# Edits to a nanobody against a DNA repair methyltransferase

The starting design is a nanobody (VHH) modelled against helices and loops of methylated-DNA--protein-cysteine methyltransferase from Bacillota.

Target sequence: MQTTCHYQSPLGDILLVSDEQGVCGLWFEDGRYYADTVEDDAQAGTSPALDQARRWLDEYFAGQAPTWLPPLHVQGTPFQRQVWERLVTIPYGHLVTYGELAKRVAKLRHRTSMSAQAVGNAVGKNHLSLFIPCHRVIGAHGNLTGYGGGLERKIALLELEGHLASDFSWPS

Starting design: EVQLVESGGGLVQPGRSLTLSCAASGFTIDDYVMGWYRQAPGKQRELVAAIDEISSYIADSVKGRFTISRDNAKNSIYLQMNSLRPEDTALYYCAAAEDYSDEEYWGQGTQVTVSS

Co-folded model of the target and the binder:
């Protein structure tokens, strides 16, 4: 059974969801695919996983780089989970392009290459914003691409992590 | 063929306004982060404003003076530039970055010159 709670962040309301295995959802309000995996019988409440998720968010929005994760229940196709596993490895304050991410996924799958489009599709379906740091993936030349929580939140998260607006300049 | 075509640049006096337009063809802007960049001679190209379907961003250097908007029916974005200053003089580029991708498109740019 899923348990839900809300967390008030500097960037707006966050819906958190856990089940018996861990945190299975994190969405900013008004975001893309908002709450799309929340079950009809989900109940508002608390859980050990949600308590840990809230502590993580407190550290993160305080400008700290958390060195741990709450228990996560990552739900998706085998390919999606492989992509998201590679996203988790992108360090706080670092950026990766979709092409670089595709190379990392190819290596994980013991292949020489991977479709960047297929990798991008999986990135866009992330159900665990922040814990799976898809906001750290950008276009080839520093271009800001899509984010489930919207462009303004993506920029704010990157600035929180120490990036400057000038870091998103495209080459001439 | 994918194209971004900017228009609306020109020579204006300080304190005046201009509206830049960027018309996209060959794709729909719905799934793109659209942006305005500018490059003055000898300077790095800088992000001025960006917009997606949910939100927008305005660089601090122009906040309060510039506004970005989009019109999905015309497949276009706009940059309203008010209270123009000489330091706003630059070549202004429209850019599109496909969501969740390294794919990007650039216009050829439109010159804005702010001079008395």

Numbering is sequential along each chain and follows no antibody scheme. CDR3 lies across target Y98, A140, H141 and G146, while CDR2 meets target G150 to I155. Binder V33 rests near target T145, and framework Y37 and W106 contact target W170.

All structures and binding outcomes are computed predictions, not measurements. Each step edits the baseline, the best binder design so far.

## Step 1: Y100->F, D102->I, Y105->R

Binder Y100 lies against target Y98, G120, G124 and G146, D102 hydrogen-bonds to the target backbone at Y98, G99 and A140, and Y105 has no consistent partner. What the three edits do is sharply reduce predicted binding. No reliable pose emerges. Losing the aspartate's hydrogen bonds may contribute, but no edit is isolated.

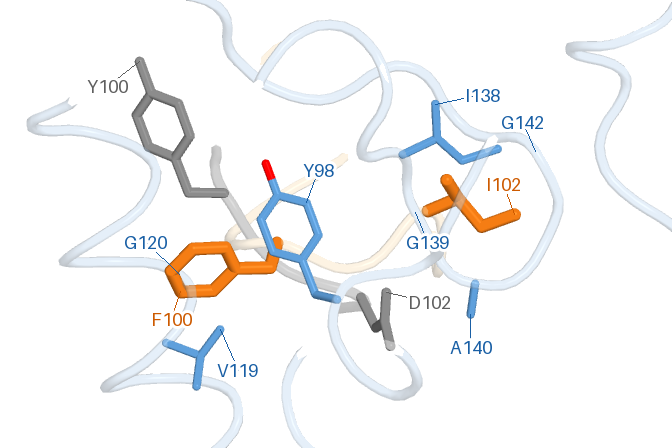
Y100->F and D102->I are overlaid on the earlier pose near target Y98, G120 and A140, with old side chains gray, new ones orange and target residues blue. These views use one predicted model apiece and draw its polar contacts as dashes; some don't hold up in repeat predictions, and the text doesn't count them.

## Step 2: E104->D

Binder E104 touches and hydrogen-bonds to target H141. Checked in silico, the shorter acid looks like a large downgrade. The binder cannot be placed with confidence, so there are no contacts to explain the loss.

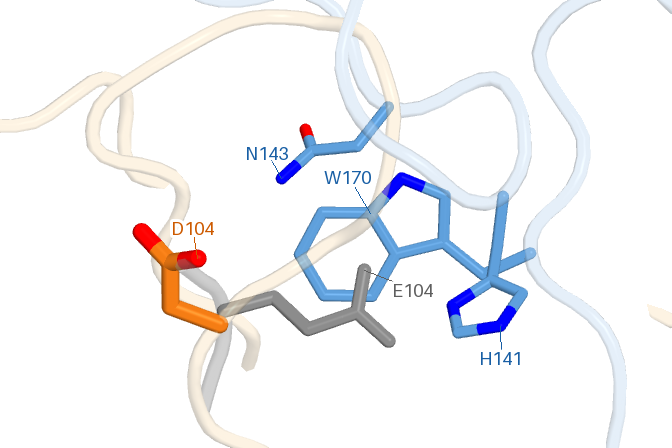
E104->D is overlaid on the earlier pose near target H141, N143 and W170.

## Step 3: D52->S, D99->R, Y100->F

Binder D52 hydrogen-bonds to the backbone of target L151, D99 pairs with target R32 and bonds to the G146 backbone, and Y100 covers target Y98 and nearby glycines. With these edits, predicted binding goes down steeply. The pose is uncertain. Repulsion between the new arginine and target R32 is one possible cause.

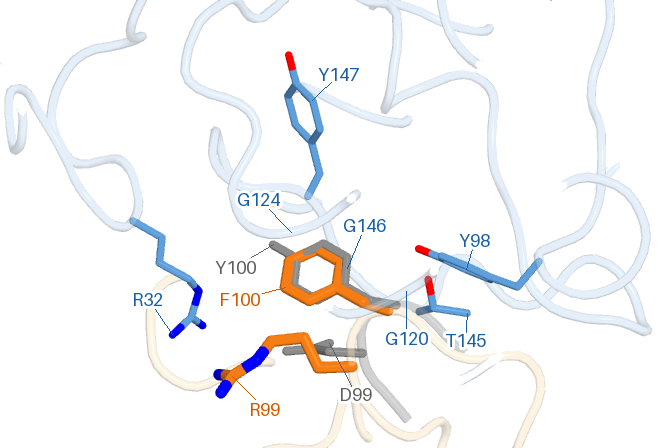
Y100->F and D99->R are shown with target R32, Y98 and G146.

## Step 4: D99->Q

Binder D99 forms a salt bridge with target R32 and a hydrogen bond to the target G146 backbone. What the neutral amide does is boost predicted binding, and it enters the baseline.

Q99 keeps the backbone bond without the salt bridge. In CDR2, I54 moves from target G150 to R32, S55 gains target G150 and Y57 gains target E152, while D52 and S55 each lose a bond to the target backbone. Charge at position 99 appears dispensable, and the benefit may come partly from this rearrangement.

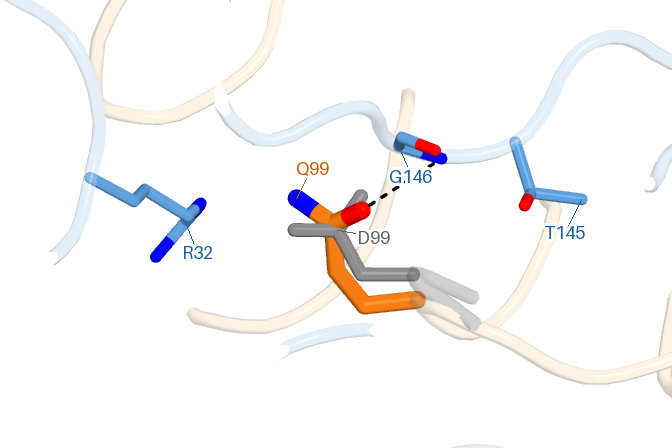
D99->Q is shown with target R32, T145 and G146.

## Step 5: Y57->R

Binder Y57, in CDR2, rests against the helical target residues E152 and I155. In silico, arginine looks like a major downgrade. No dependable pose results. This surface probably suits an aromatic ring better than a flexible cation, despite the nearby glutamate.

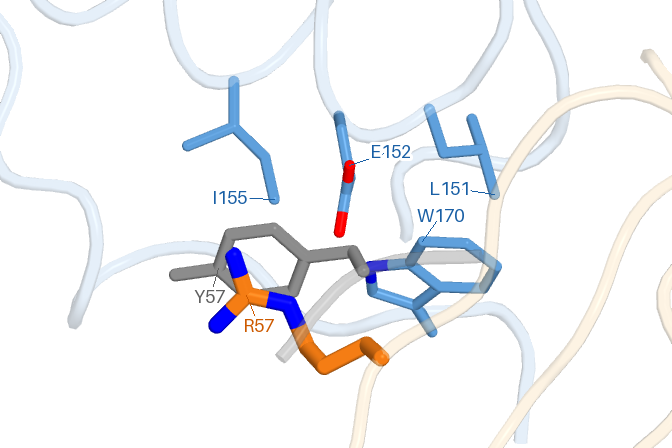
Y57->R is shown with target L151, E152 and I155.

## Step 6: E104->T

In the current baseline, binder E104 hydrogen-bonds to target H141 and N143. If threonine replaces it, predicted binding stays about level, and the baseline stands. T104 touches and bonds to target N143 but gives up H141, while several CDR2 contacts revert to their starting pattern. The gains and losses may offset each other.

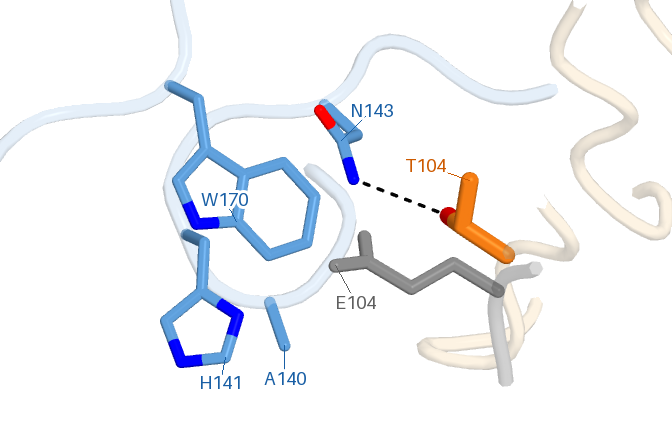
E104->T is shown with target H141, N143 and W170.

## Step 7: Y100->E

The ring of binder Y100 covers target Y98, G120, G124 and G146. The effect of glutamate is to cut predicted binding sharply. The complex has no reliable pose. Glycines leave backbone exposed, which likely suits a broad, flat ring better than a carboxylate that is costly to bury.

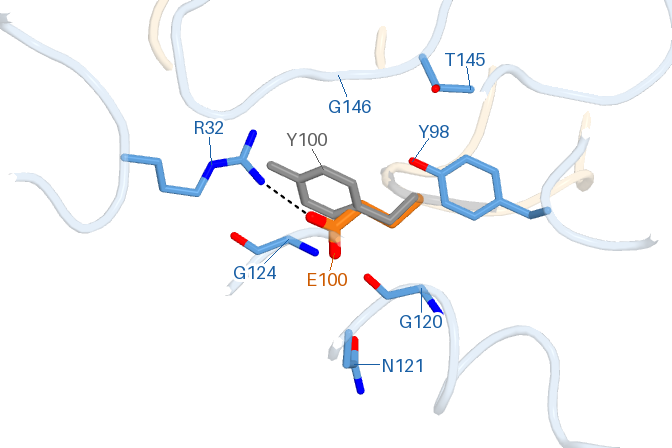
Y100->E is shown with target Y98, G120, G124 and G146.

## Step 8: D52->I

Binder D52 sits against target L151. Assessed computationally, isoleucine looks like a large downgrade. I52 still contacts that leucine, but binder I54 loses target R32, and binder D60 comes close to the like-charged target E159. The aspartate may help position CDR2 in a way that a hydrophobic side chain cannot.

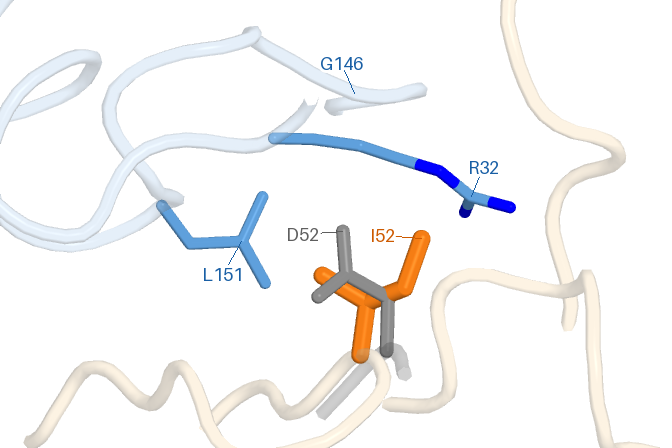
D52->I is shown with target R32, G146 and L151.

## Step 9: S101->L

Binder S101, in CDR3, only grazes target Y98, G139 and T145. If it becomes leucine, predicted binding drops a long way. L101 reaches target A116 and Q117. The added contacts do not explain the loss, although extra bulk might strain the loop between binder Y100 and D102.

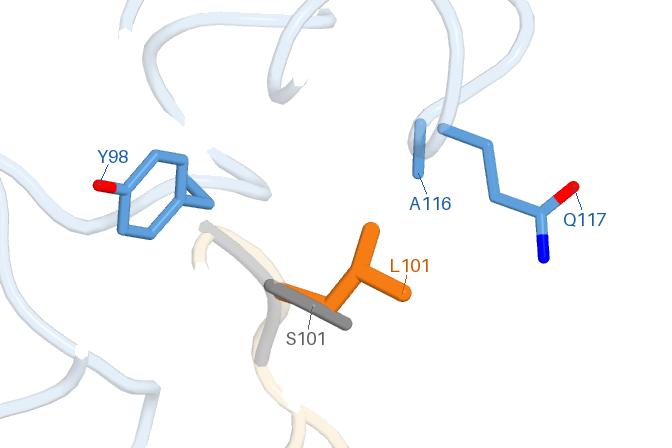
S101->L is shown with target Y98, A116 and Q117.

## Step 10: I51->M, E98->I, Q99->W

Binder I51 brushes target L151, E98 brushes target Q117 and T145, and Q99 hydrogen-bonds to the target G146 backbone. What this combination does is greatly weaken predicted binding. The binder's placement is unresolved. Tryptophan may crowd the site that glutamine fits, but the other edits could also be responsible.

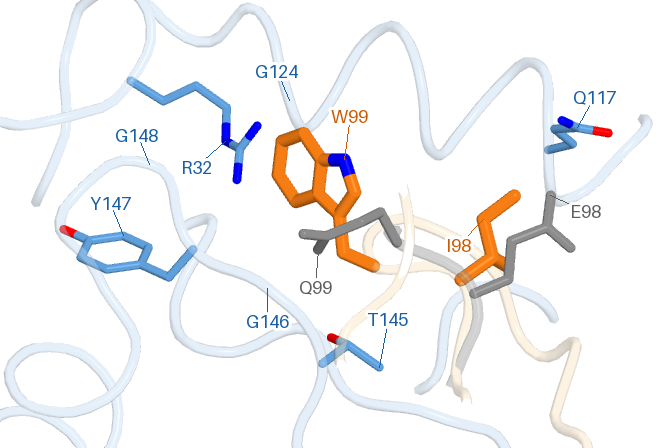
Q99->W and E98->I are shown with target R32, Q117, T145 and G146.

## Step 11: Y100->W

Binder Y100 occupies the patch formed by target Y98, G120, G124 and G146. Checked in silico, tryptophan looks like an even trade, and tyrosine stays. W100 keeps those contacts and extends over target R32 and Y147, while binder R45 gains target W170. The patch seems to accept a larger ring without rewarding it.

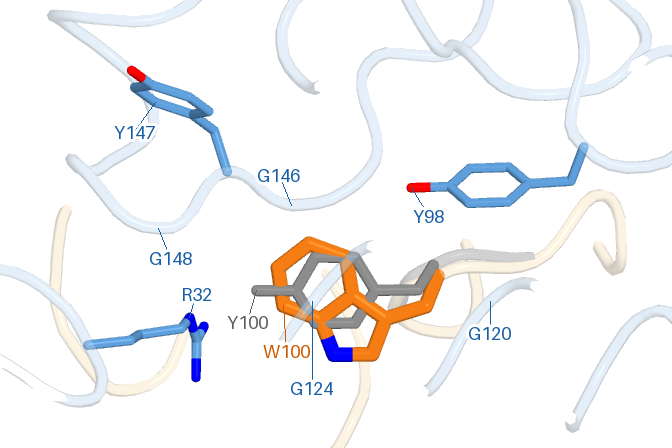
Y100->W is shown with target R32, Y98, G120, G124 and Y147.

## Step 12: D52->L

Binder D52 lies in CDR2 beside target L151. With leucine here, predicted binding goes down sharply. That contact survives, but binder E53 loses its salt bridge to target R32, I54 leaves the same arginine, and S55 leaves target G150. As with isoleucine, a hydrophobic replacement appears to unsettle its neighbours.

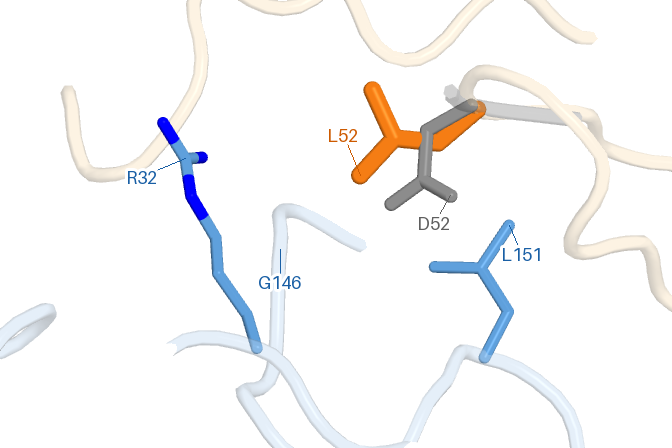
D52->L is shown with target R32, G146 and L151.

## Step 13: S101->F

Binder S101 has only marginal contact with target Y98, G139 and T145. What phenylalanine does is strongly reduce predicted binding. Like leucine, it meets target A116 and Q117. The two results suggest that this position needs a small or polar residue.

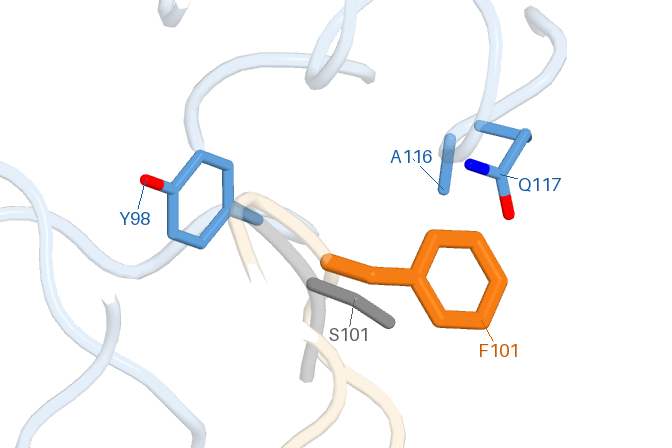
S101->F is shown with target Y98, A116 and Q117.

## Step 14: E53->D, E98->K, E104->D

Binder E53 forms a salt bridge with target R32, E98 skims target Q117 and T145, and E104 bonds to target H141 and N143. In silico, the set looks like a large upgrade, and all three edits join the baseline.

D53 keeps the salt bridge, and D104 keeps both hydrogen bonds while nestling against target H141. The backbones of binder K98 and Y100 now bond to target T145, suggesting a better-seated CDR3. No single edit can be credited. Because E104->D alone is strongly disfavored in step 2, its effect seems to depend on the surrounding sequence.

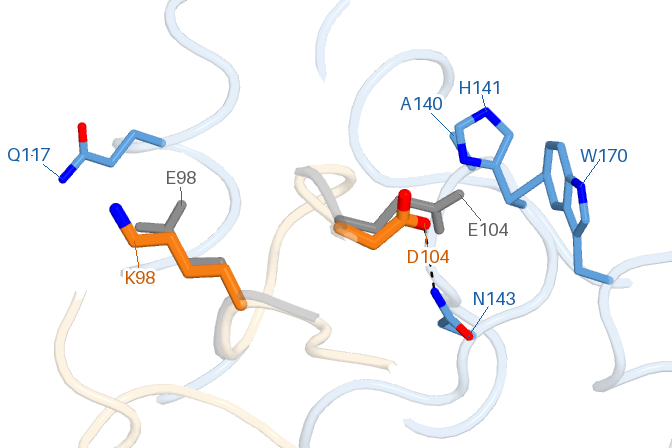
E104->D and E98->K are shown with target Q117, H141 and N143.

## Step 15: I54->L, S55->Y, D104->E

Binder I54 contacts target R32, S55 touches target G150 and bonds to the L151 backbone, and D104 engages target H141 and N143. When these edits are made, predicted binding falls steeply.

L54 and E104 keep their partners, and E104 adds target W170. Y55 touches target R32 and G150 and bonds to the target backbone at D30 and R32 instead of L151. Binder Y100 loses a hydrogen bond to target R32. Crowding around that arginine is plausible, though the edits are not separated.

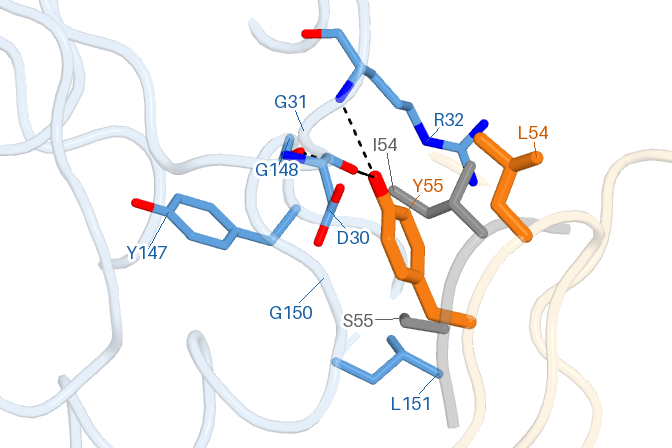
S55->Y and I54->L are shown with target D30, R32, G150 and L151.

## Step 16: D102->E

Binder D102 hydrogen-bonds to the target backbone at Y98, G99 and A140. Computationally, the longer acid looks like a downgrade. Of these bonds, E102 keeps only the one to target G99, and it adds one to target T97. Binder A97 also loses target N143. The extra methylene probably pushes the carboxylate out of register with the backbone.

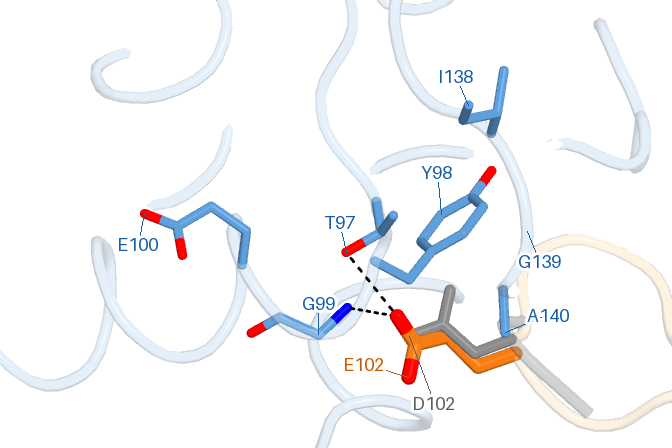
D102->E is shown with target T97, Y98, G99 and A140.

## Step 17: S55->Q, D102->F, D104->N

Binder S55 bonds to the target backbone at L151, D102 does so at Y98, G99 and A140, and D104 bonds to target H141 and N143. If all three are replaced, predicted binding goes far down. No trustworthy pose remains. Phenylalanine cannot make the aspartate's hydrogen bonds, a likely cause that is not tested alone.

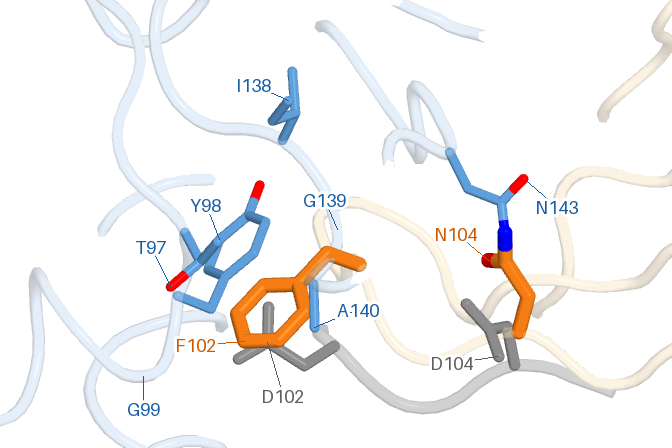
D102->F and D104->N are overlaid on the earlier pose near target Y98, G99, A140 and N143.

## The resulting design and what the target wants

The best design comes from step 14: EVQLVESGGGLVQPGRSLTLSCAASGFTIDDYVMGWYRQAPGKQRELVAAIDDISSYIADSVKGRFTISRDNAKNSIYLQMNSLRPEDTALYYCAAAKQYSDEDYWGQGTQVTVSS

It carries E53->D, E98->K, D99->Q and E104->D. Its interface is confidently modelled, and its predicted binding is far better than that of the starting design.

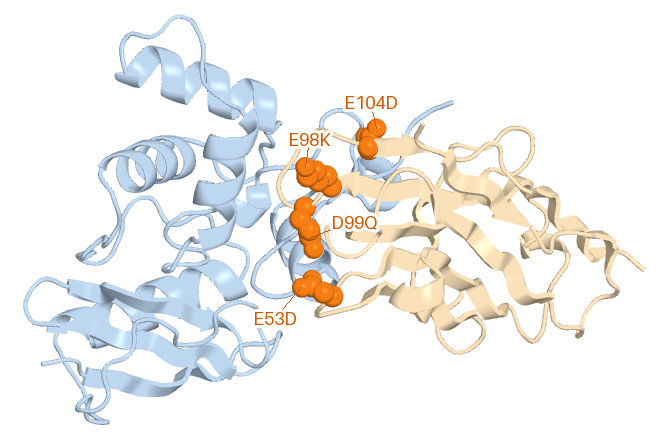
The final complex is shown with the target pale blue, the binder pale orange and side chains that differ from the start as orange spheres.

The predictions favor a CDR3 fitted to exposed target backbone. Binder position 100 suits tyrosine or tryptophan over the glycine-rich patch, and position 102 suits aspartate at target Y98, G99 and A140, with a small serine between them. Glutamine is preferred at position 99, facing target G146. Binder K98 and D104 are favored as a set with D53, and in that set position 104 hydrogen-bonds to target H141 and N143.

In CDR2, the predictions favor acids at positions 52 and 53, both paired with target R32 in the final model. Binder I54 and S55 lie alongside, and Y57 supplies a ring against target E152 and I155. Framework Y37, K63 and W106 contact target N143, E152 and W170 respectively, but are untested.

The predictions disfavor hydrophobic replacements at binder position 52, bulky hydrophobes at 101, arginine at 57, glutamate at 100 and a longer acid at 102. Larger side chains often reach more of the target without improving predicted binding, so preserving the backbone hydrogen bonds appears more useful than adding contact area.